# Side-chain requirements for a minibinder at a strand of Granulicella BioH

A methionine lies on an accessible β-strand of the putative BioH protein from Granulicella, followed closely by a run of valines. This strand and the helices beside it formed the site for an 80-residue minibinder. All structures and binding outcomes described here were computed, and none was measured.

Target sequence: MTKLVLLPGMDGTGELFRDFVAALPEGTDTVAVHYPGDRRLRYPGLLEFVRAAAPEDKPFCLVAESFSTPLAILYAATNPPNLKGIVLCAGFVTSPVWGWRRTLALALAQFIFWLPLPRFFIEMFLAGPGASSALVSAVQAASSWVEPEIMAGRARDVLTCDVRAEMAKVNVPILYLQAAQDKMVGPVSLEVARSIKPEMTVVVDGPHLLFQREPVLSAEVVMKFVQGLA

Starting binder sequence: FNFILNYLKNDFKLPMEPERIVVHVYDKYYLVWVELTPELEYGFLFSKEGNHLSWKKVKGFDYQDKEQVDSLLEELKALI

Modelled complex:
């Protein structure tokens, strides 16, 4: 009934939603959005990909992870027709990195994405300890599809974003979905967003890549939220 | 998650709107922390079917501290 529009992380591909989609009830209507990996588009330029995926003839819900959470907020703030709610997984409204760490991250972004993404980084910061070889390989493949300069640009967009004003304009229900062991996005950004129109926070044990590492529990939580939107 | 809001409003009858609601999801349970004021906090346990199982008052709960969360879960399970 309600369509799920899936908005990916920094790789910009819907490929990492495979296990999450498989864990949804049979017949659930979904679409995963893909962003170009070879053209520099900032958040406003990415809105057209969300708009193109948004159905005109049925209700839908945005399910955004990480990089895409400010994009979902920007889109929802325009009050589009048929949007019934948004899910923000590993969500933030301003840079999740603060102070000198943010300054350093900005300085390094133009260089670091020219290096291969190491397995230990994926296991430590993204997929969590004990991640399968298949998951680690999928993350590496998805990230290698995107040109390094595009990935660096997306990192800069995350480190410089401020969508607090837009968050205040969102009139649909919001699910904040947090991974308990997320080492990339802390709760501070989410708490700032909550102060404007507090919503329920839902926490699942798992790492930053929650939809990939805990697809069954994540699908259960998302569907429980979506069922409440009618 | 509307079952949590309905329980808190209509069955438990919170004296005021909660400032925060945080739900930890487990295989068999929902562990729910509710803050009304910094000095008035509750922990609730629900089954996955949405049935209330137990509750208790809590103080100074940090939902990001795994030891506190695990302890609260075990305390609430003992109260069933």

Below, residues numbered up to 80 belong to the binder and all higher numbers to the target. In the starting model, the binder's first strand paired with the target's through backbone hydrogen bonds to Thr201 and Val203, while its N-terminal residues lay near Met200 and Lys224. A script chose the edits, and each mutant was built from and compared with the working design, meaning the best obtained up to that point.

## 1. Phe1→Met and Val23→Trp

Against the target, this mutant was predicted to perform far worse than the starting design. At the binder's N-terminus, Phe1 had rested against Val202, Val221 and Lys224; methionine reached Met200 but gave up Val221. On the first strand, Trp23 kept the valine's partners, while nearby Val25 lost Val204. The bulky indole may have crowded the paired strands, although the two edits could not be separated. Neither was kept.

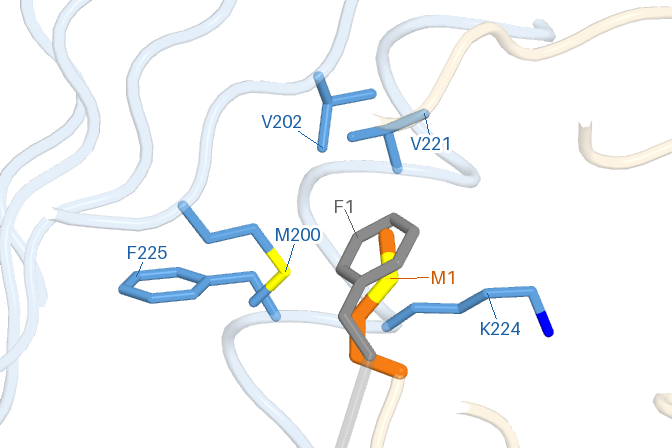
Phe1→Met beside Met200, Val202, Val221 and Lys224, with the old side chain in gray, the new one in orange and target residues in blue. The close-ups each come from a single predicted structure, whose polar contacts are dashed; the text follows the consensus of the predictions, so the two can differ.

## 2. Val22→Gln and Val25→Met

These edits were predicted to destabilize the complex greatly and were discarded. Both lay on the first strand. Val22 had only grazed Thr201 and Val203, whereas glutamine settled against Val203. Met25 retained the backbone bond to Val203 and contact with Val221 but lost Val204, and Phe3 and Tyr30 both left Lys224. Exchanging β-branched valines for long, flexible side chains may have loosened the strand.

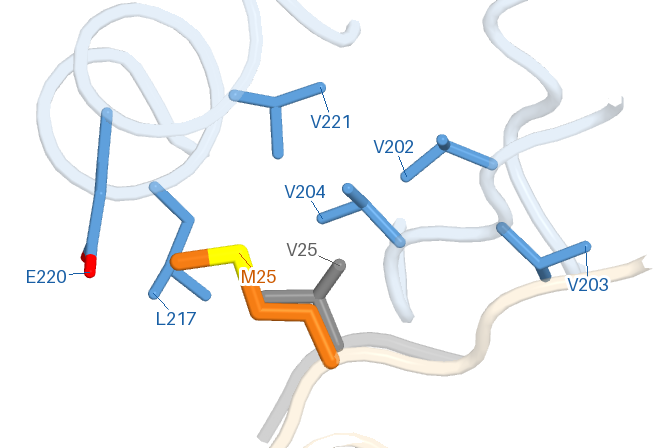
Val25→Met near the target's Val203, Val204 and Val221.

## 3. Phe1→Tyr and Lys48→Phe

Of the working design and this mutant, the working design was by far the better predicted binder. Tyr1 kept the phenylalanine's partners and added Met200 and Phe225. In a binder loop, Phe48 still touched Glu220 but could not form the lysine's salt bridge. Losing that charge pair, or placing a hydroxyl among nonpolar groups, may have outweighed the added contacts.

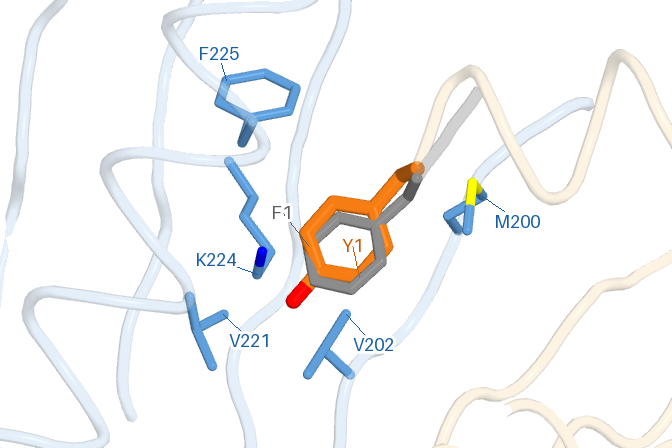
Phe1→Tyr among the target's Met200, Val202, Val221, Lys224 and Phe225.

## 4. Phe1→Lys and Asp27→Val

This mutant performed far worse than the working design in the prediction. Lys1 lay against Met200 and Phe225, abandoning Val202, Val221 and Lys224. Loop residue Asp27 had only brushed Leu217, and valine made no lasting contact. A positive charge probably suited this largely hydrophobic patch poorly, particularly beside Lys224, though its effect was not isolated.

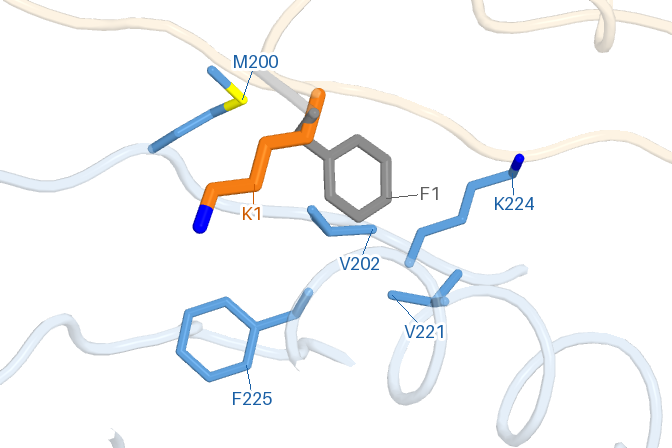
Phe1→Lys with the target's Met200, Val202, Lys224 and Phe225.

## 5. Val23→Ala

This edit was predicted to stabilize the complex, and the mutant became the working design. Alanine gave up the valine's side-chain contacts with Met200 and Val202 but preserved the backbone bonds to Thr201 and Val203. The N-terminus engaged more fully: Phe1 formed a backbone hydrogen bond with Lys224, Asn2 settled against Gly228, and Ile4 reached Met200. Some contacts lapsed, including that of Val25 with Val221. The smaller side chain plausibly made room for the binder to seat itself better.

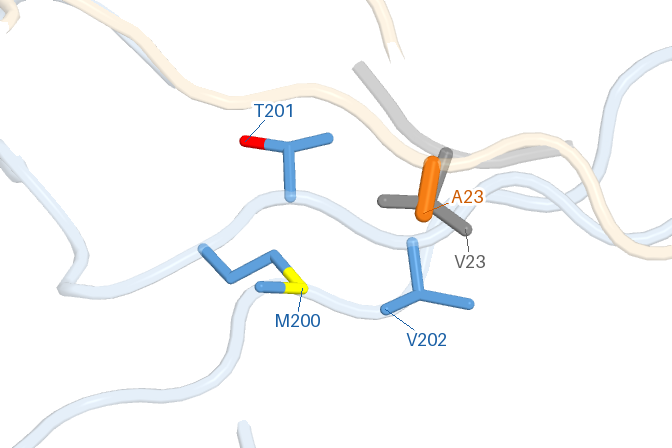
Val23→Ala opposite the target's Met200, Thr201 and Val202.

## 6. Phe1→Val and Arg20→Gly

Between this mutant and the working design, the prediction favored the working design. Phe1 had by now spanned Met200, Val202, Val221, Lys224 and Phe225; valine reached only Met200 and Phe225 and lost the backbone bond. On the first strand, Gly20 removed a positive charge close to Arg194, which gained a salt bridge with Glu35. Any relief was apparently outweighed by the underfilled patch or by glycine's flexibility.

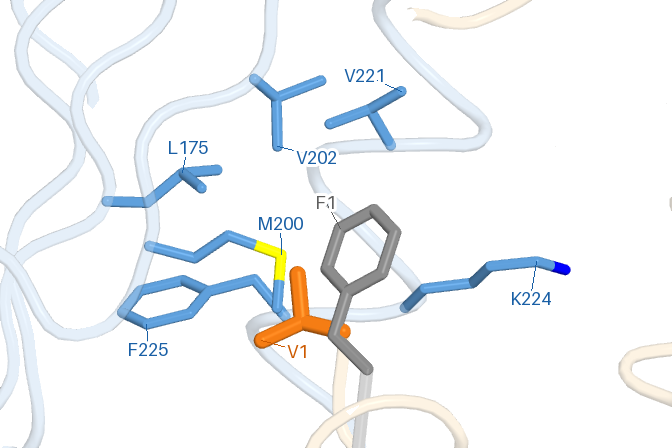
Phe1→Val near the target's Met200, Val202, Val221 and Phe225.

## 7. Ala23→Ser

The serine mutant was predicted to perform worse than the working design and was set aside. Its backbone bonds to Thr201 and Val203 were unchanged, and the shifts elsewhere did not explain the decline. One possibility is that the hydroxyl, close to Met200 and Val202, was shielded from water without finding a partner.

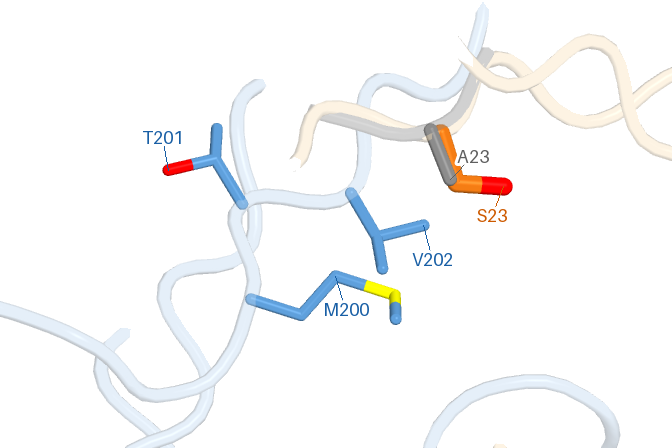
Ala23→Ser facing the target's Met200, Thr201 and Val202.

## 8. Ile4→Phe and Tyr63→Leu

The computed outcome was a much less stable complex, so neither edit was retained. In the first helix, Phe4 touched Met200 as isoleucine had. Loop residue Tyr63 had covered Leu190 and Val203, whereas leucine held no contact with the target. Phe1 also lost its backbone bond to Lys224. Leucine may have lacked the necessary reach, and the ring at position 4 may have disturbed the N-terminus.

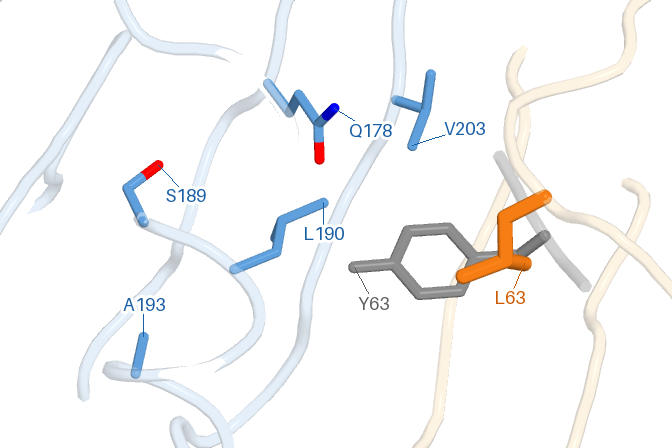
Tyr63→Leu near the target's Gln178, Leu190 and Val203.

## 9. Lys48→Ile and Tyr63→Met

The working design remained the better predicted binder by a wide margin. Isoleucine forfeited the salt bridge to Glu220 and only skimmed Lys224, while Met63 moved from Leu190 and Val203 to Val188. A new salt bridge between Glu19 and Arg194 evidently did not compensate. Both loops had lost their original partners, so neither edit could be singled out.

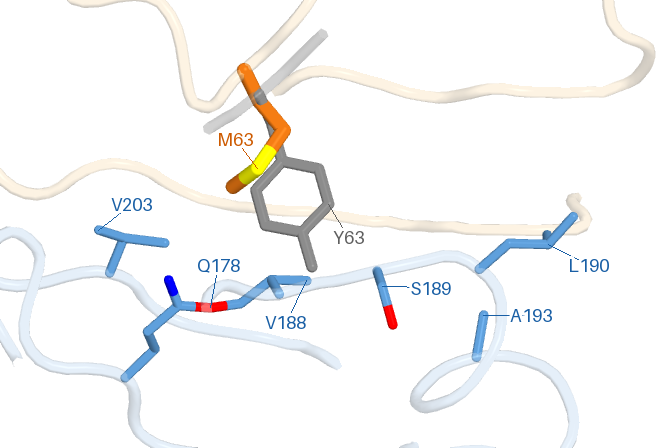
Tyr63→Met with the target's Val188, Leu190 and Val203.

## 10. Asn2→Trp and Ala23→Phe

Against the target, this mutant was modelled as far worse than the working design, which was kept. In the first helix, Asn2 had hydrogen-bonded to the Gly228 backbone; tryptophan bonded to the Phe225 backbone instead and spread over Met200, Phe225 and Gly228. Phe23 added contact with Val202. However, Phe1 lost Phe225 and its backbone bond, and Ile4 lost Met200, suggesting that the new rings displaced useful neighbors.

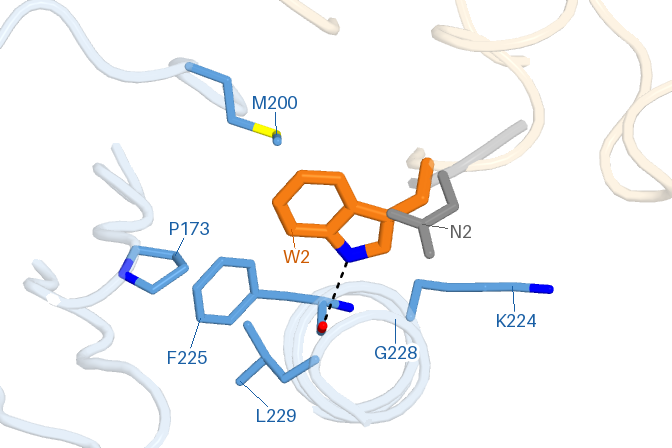
Asn2→Trp beside the target's Met200, Phe225 and Gly228.

## 11. Val25→Ile

This edit was predicted to destabilize the complex and was dropped. Valine had touched Val204 and formed a backbone bond with Val203. Isoleucine lost both, contacting Val202 and Leu217 instead, and Phe1 lost its bond to Lys224. Even one extra carbon seemed enough to disturb this end of the strand pairing.

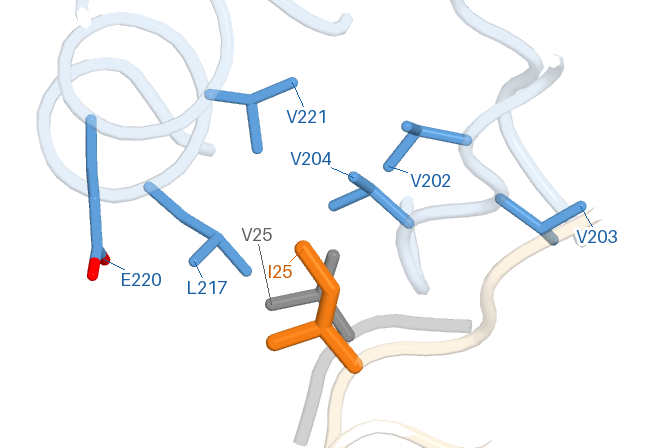
Val25→Ile among the target's Val202, Val203, Val204 and Leu217.

## 12. Gln64→Glu

Neither this mutant nor the working design emerged as the better predicted binder, and glutamine was retained. From its loop, Gln64 had hydrogen-bonded to Ser189; glutamate kept that bond and added one to Gln178. Polar bonds at a surface compete with water, which may explain why the addition brought no clear benefit.

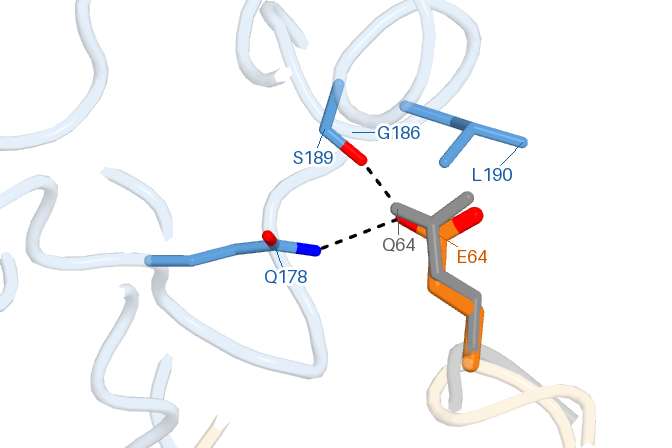
Gln64→Glu near the target's Gln178 and Ser189.

## 13. Tyr30→Asp

The aspartate mutant was predicted to perform far worse than the working design and was rejected. Tyr30, on the second strand, had lain against Lys224, and aspartate replaced this contact with a salt bridge. Phe1 lost its backbone bond to Lys224, and Lys48 now sat close to that like charge. The lysine's long hydrocarbon stem was apparently better served by a ring than its tip was by a carboxylate.

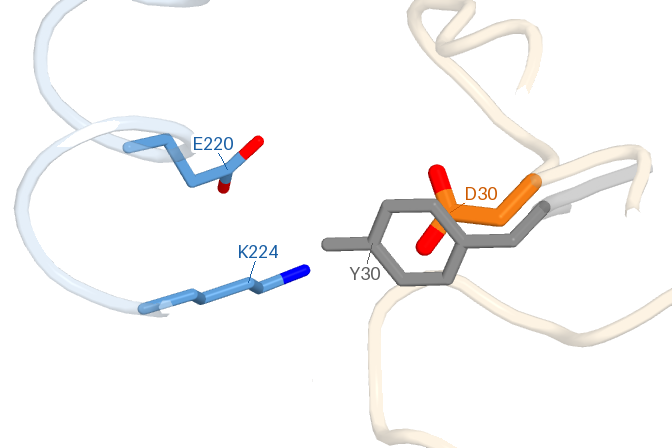
Tyr30→Asp beside the target's Glu220 and Lys224.

## 14. Asn2→Thr and Arg20→Phe

Together these edits were predicted to stabilize the complex, and both joined Ala23 in the working design. Thr2 lost the hydrogen bond to Gly228 and stayed only marginally in contact. Phe20 replaced the like-charge encounter with Arg194 by nonpolar contact with Ala193 and Arg194. Glu35 formed a salt bridge with that arginine, and Tyr63 gained a hydrogen bond and side-chain contact with Gln178. Removing repulsion while covering the helix offered a plausible explanation, but neither edit was tested alone.

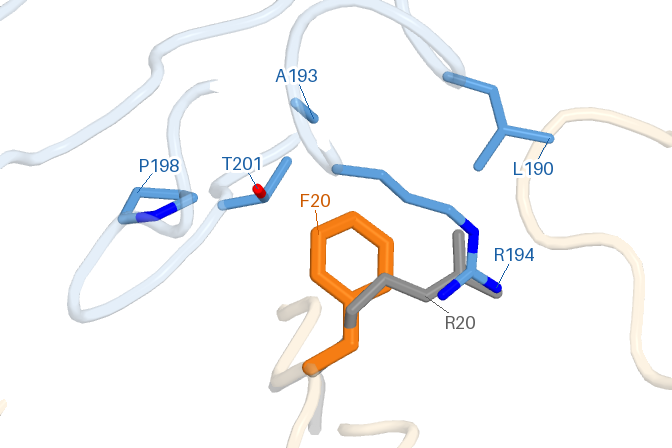
Arg20→Phe near the target's Leu190, Ala193 and Arg194.

## 15. Phe20→Leu and Pro38→Asp

Of the two designs, the working design was the better predicted binder and was retained. Leu20 held Arg194 but lost Ala193, and Tyr63 lost its interactions with Gln178. Loop position 38 had no lasting target contact as either residue. Leucine probably covered the helix less well than the ring, although removing proline could have affected the binder's own fold.

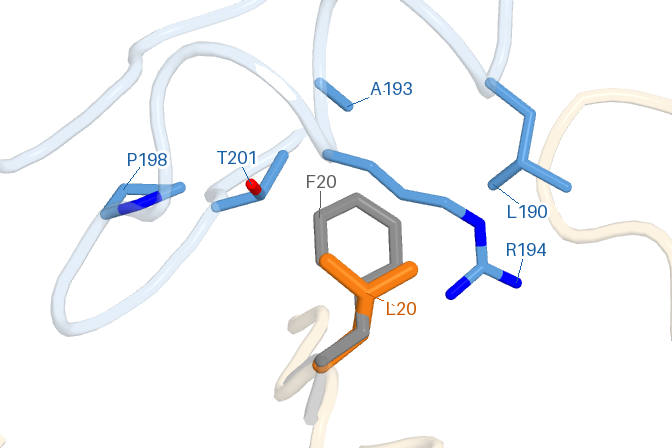
Phe20→Leu facing the target's Ala193 and Arg194.

## 16. Ala23→Val and His24→Asp

This mutant fell below the working design in predicted performance and was not kept. Val23 regained Met200 and Val202, while its strand neighbor Asp24 largely lost the histidine's contact with Val203. Gln64 also lost a hydrogen bond to the Gly186 backbone. The result agreed with the earlier preference for alanine, but a short, charged residue beside a hydrophobic valine may also have contributed.

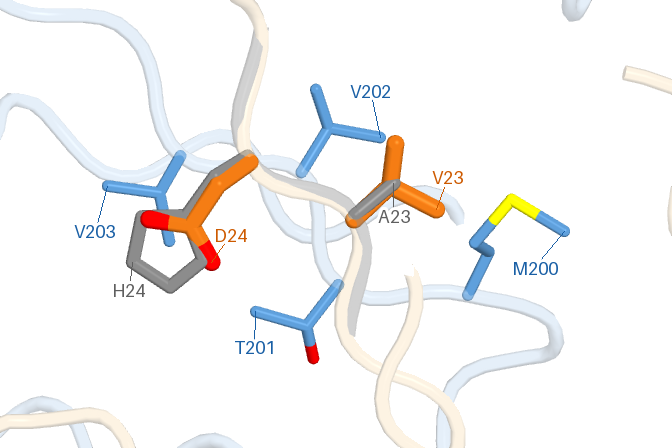
Ala23→Val and His24→Asp opposite the target's Met200, Thr201, Val202 and Val203.

## 17. Phe1→Leu and Lys48→Tyr

These edits were predicted to destabilize the complex severely and were discarded. Leu1 preserved the backbone bond and most of the ring's partners, gaining Leu175 but losing Val221. Tyr48 exchanged the Glu220 salt bridge for contact with Lys224, which Tyr30 lost, and Tyr63 left Gln178. The two tyrosines may have competed for one lysine, though the leucine's share of the loss remained unknown.

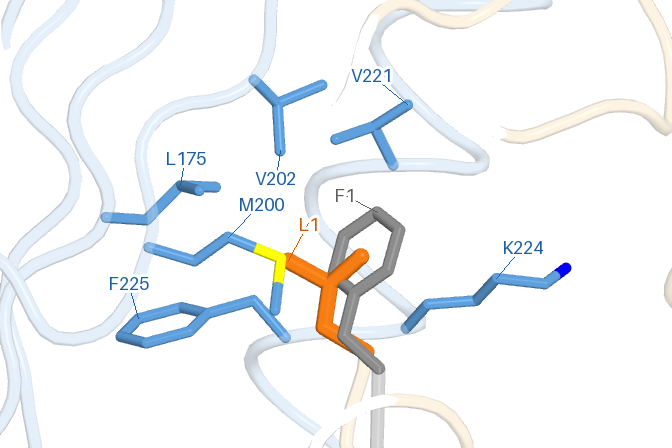
Phe1→Leu among the target's Leu175, Met200, Val202, Val221, Lys224 and Phe225.

## 18. Lys57→Glu

The prediction showed no clear winner between this mutant and the working design, so lysine was kept. Position 57, on the fourth strand, made no persistent contact with the target as either residue, consistent with a charge reversal having little effect there.

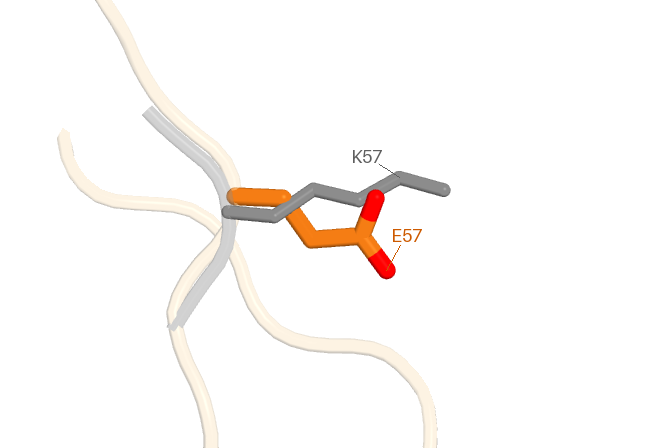
Lys57→Glu, with no target residue close enough to be drawn.

## The final design and what the site favored

The best design overall was mutant 14, carrying Asn2→Thr, Arg20→Phe and Val23→Ala. It was predicted to bind far better than the starting design, and its interface was modelled with confidence.

Final binder sequence: FTFILNYLKNDFKLPMEPEFIVAHVYDKYYLVWVELTPELEYGFLFSKEGNHLSWKKVKGFDYQDKEQVDSLLEELKALI

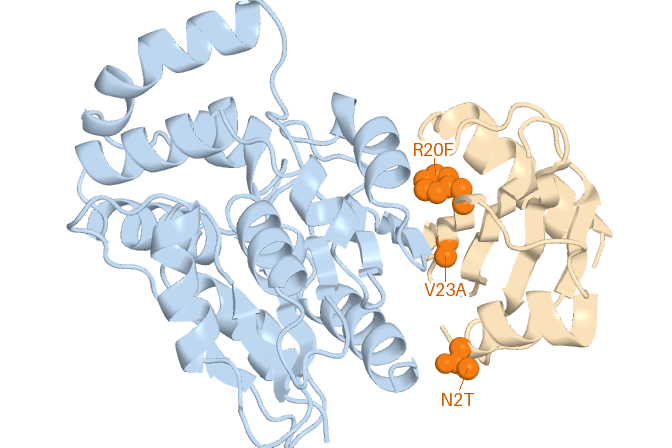
The final complex, with the target in pale blue, the binder in pale orange and the side chains that differ from the start as orange spheres.

The predictions favored an interface built on strand pairing, with the backbones of Ile21, Ala23 and Val25 bonded to the target's Thr201 and Val203. Position 23 did best with a small, nonpolar side chain, and position 25 with valine, which fitted against Val204 where larger residues did not.

Around this strand, the models favored aromatic cover: Phe1 over Met200, Val202, Val221 and Phe225, Phe20 against Ala193 and Arg194, Tyr30 along Lys224, and Tyr63 across Gln178, Leu190 and Val203. Ile4 and Leu5 further enclosed Met200, while Glu35 and Lys48 supplied opposite charges to Arg194 and Glu220. Every mutant that replaced Phe1, Lys48 or Tyr63 was predicted to be worse, but each carried a second edit, so those preferences were less certain than the ones at positions 23, 25 and 30.

On this evidence, the predictions argued against bulk or a hydroxyl at position 23, a side chain larger than valine at position 25, trading the ring at position 30 for a salt bridge and, more tentatively, a positive charge facing Arg194. They rewarded additional contacts less than side chains that left the strand pairing and the N-terminus well seated.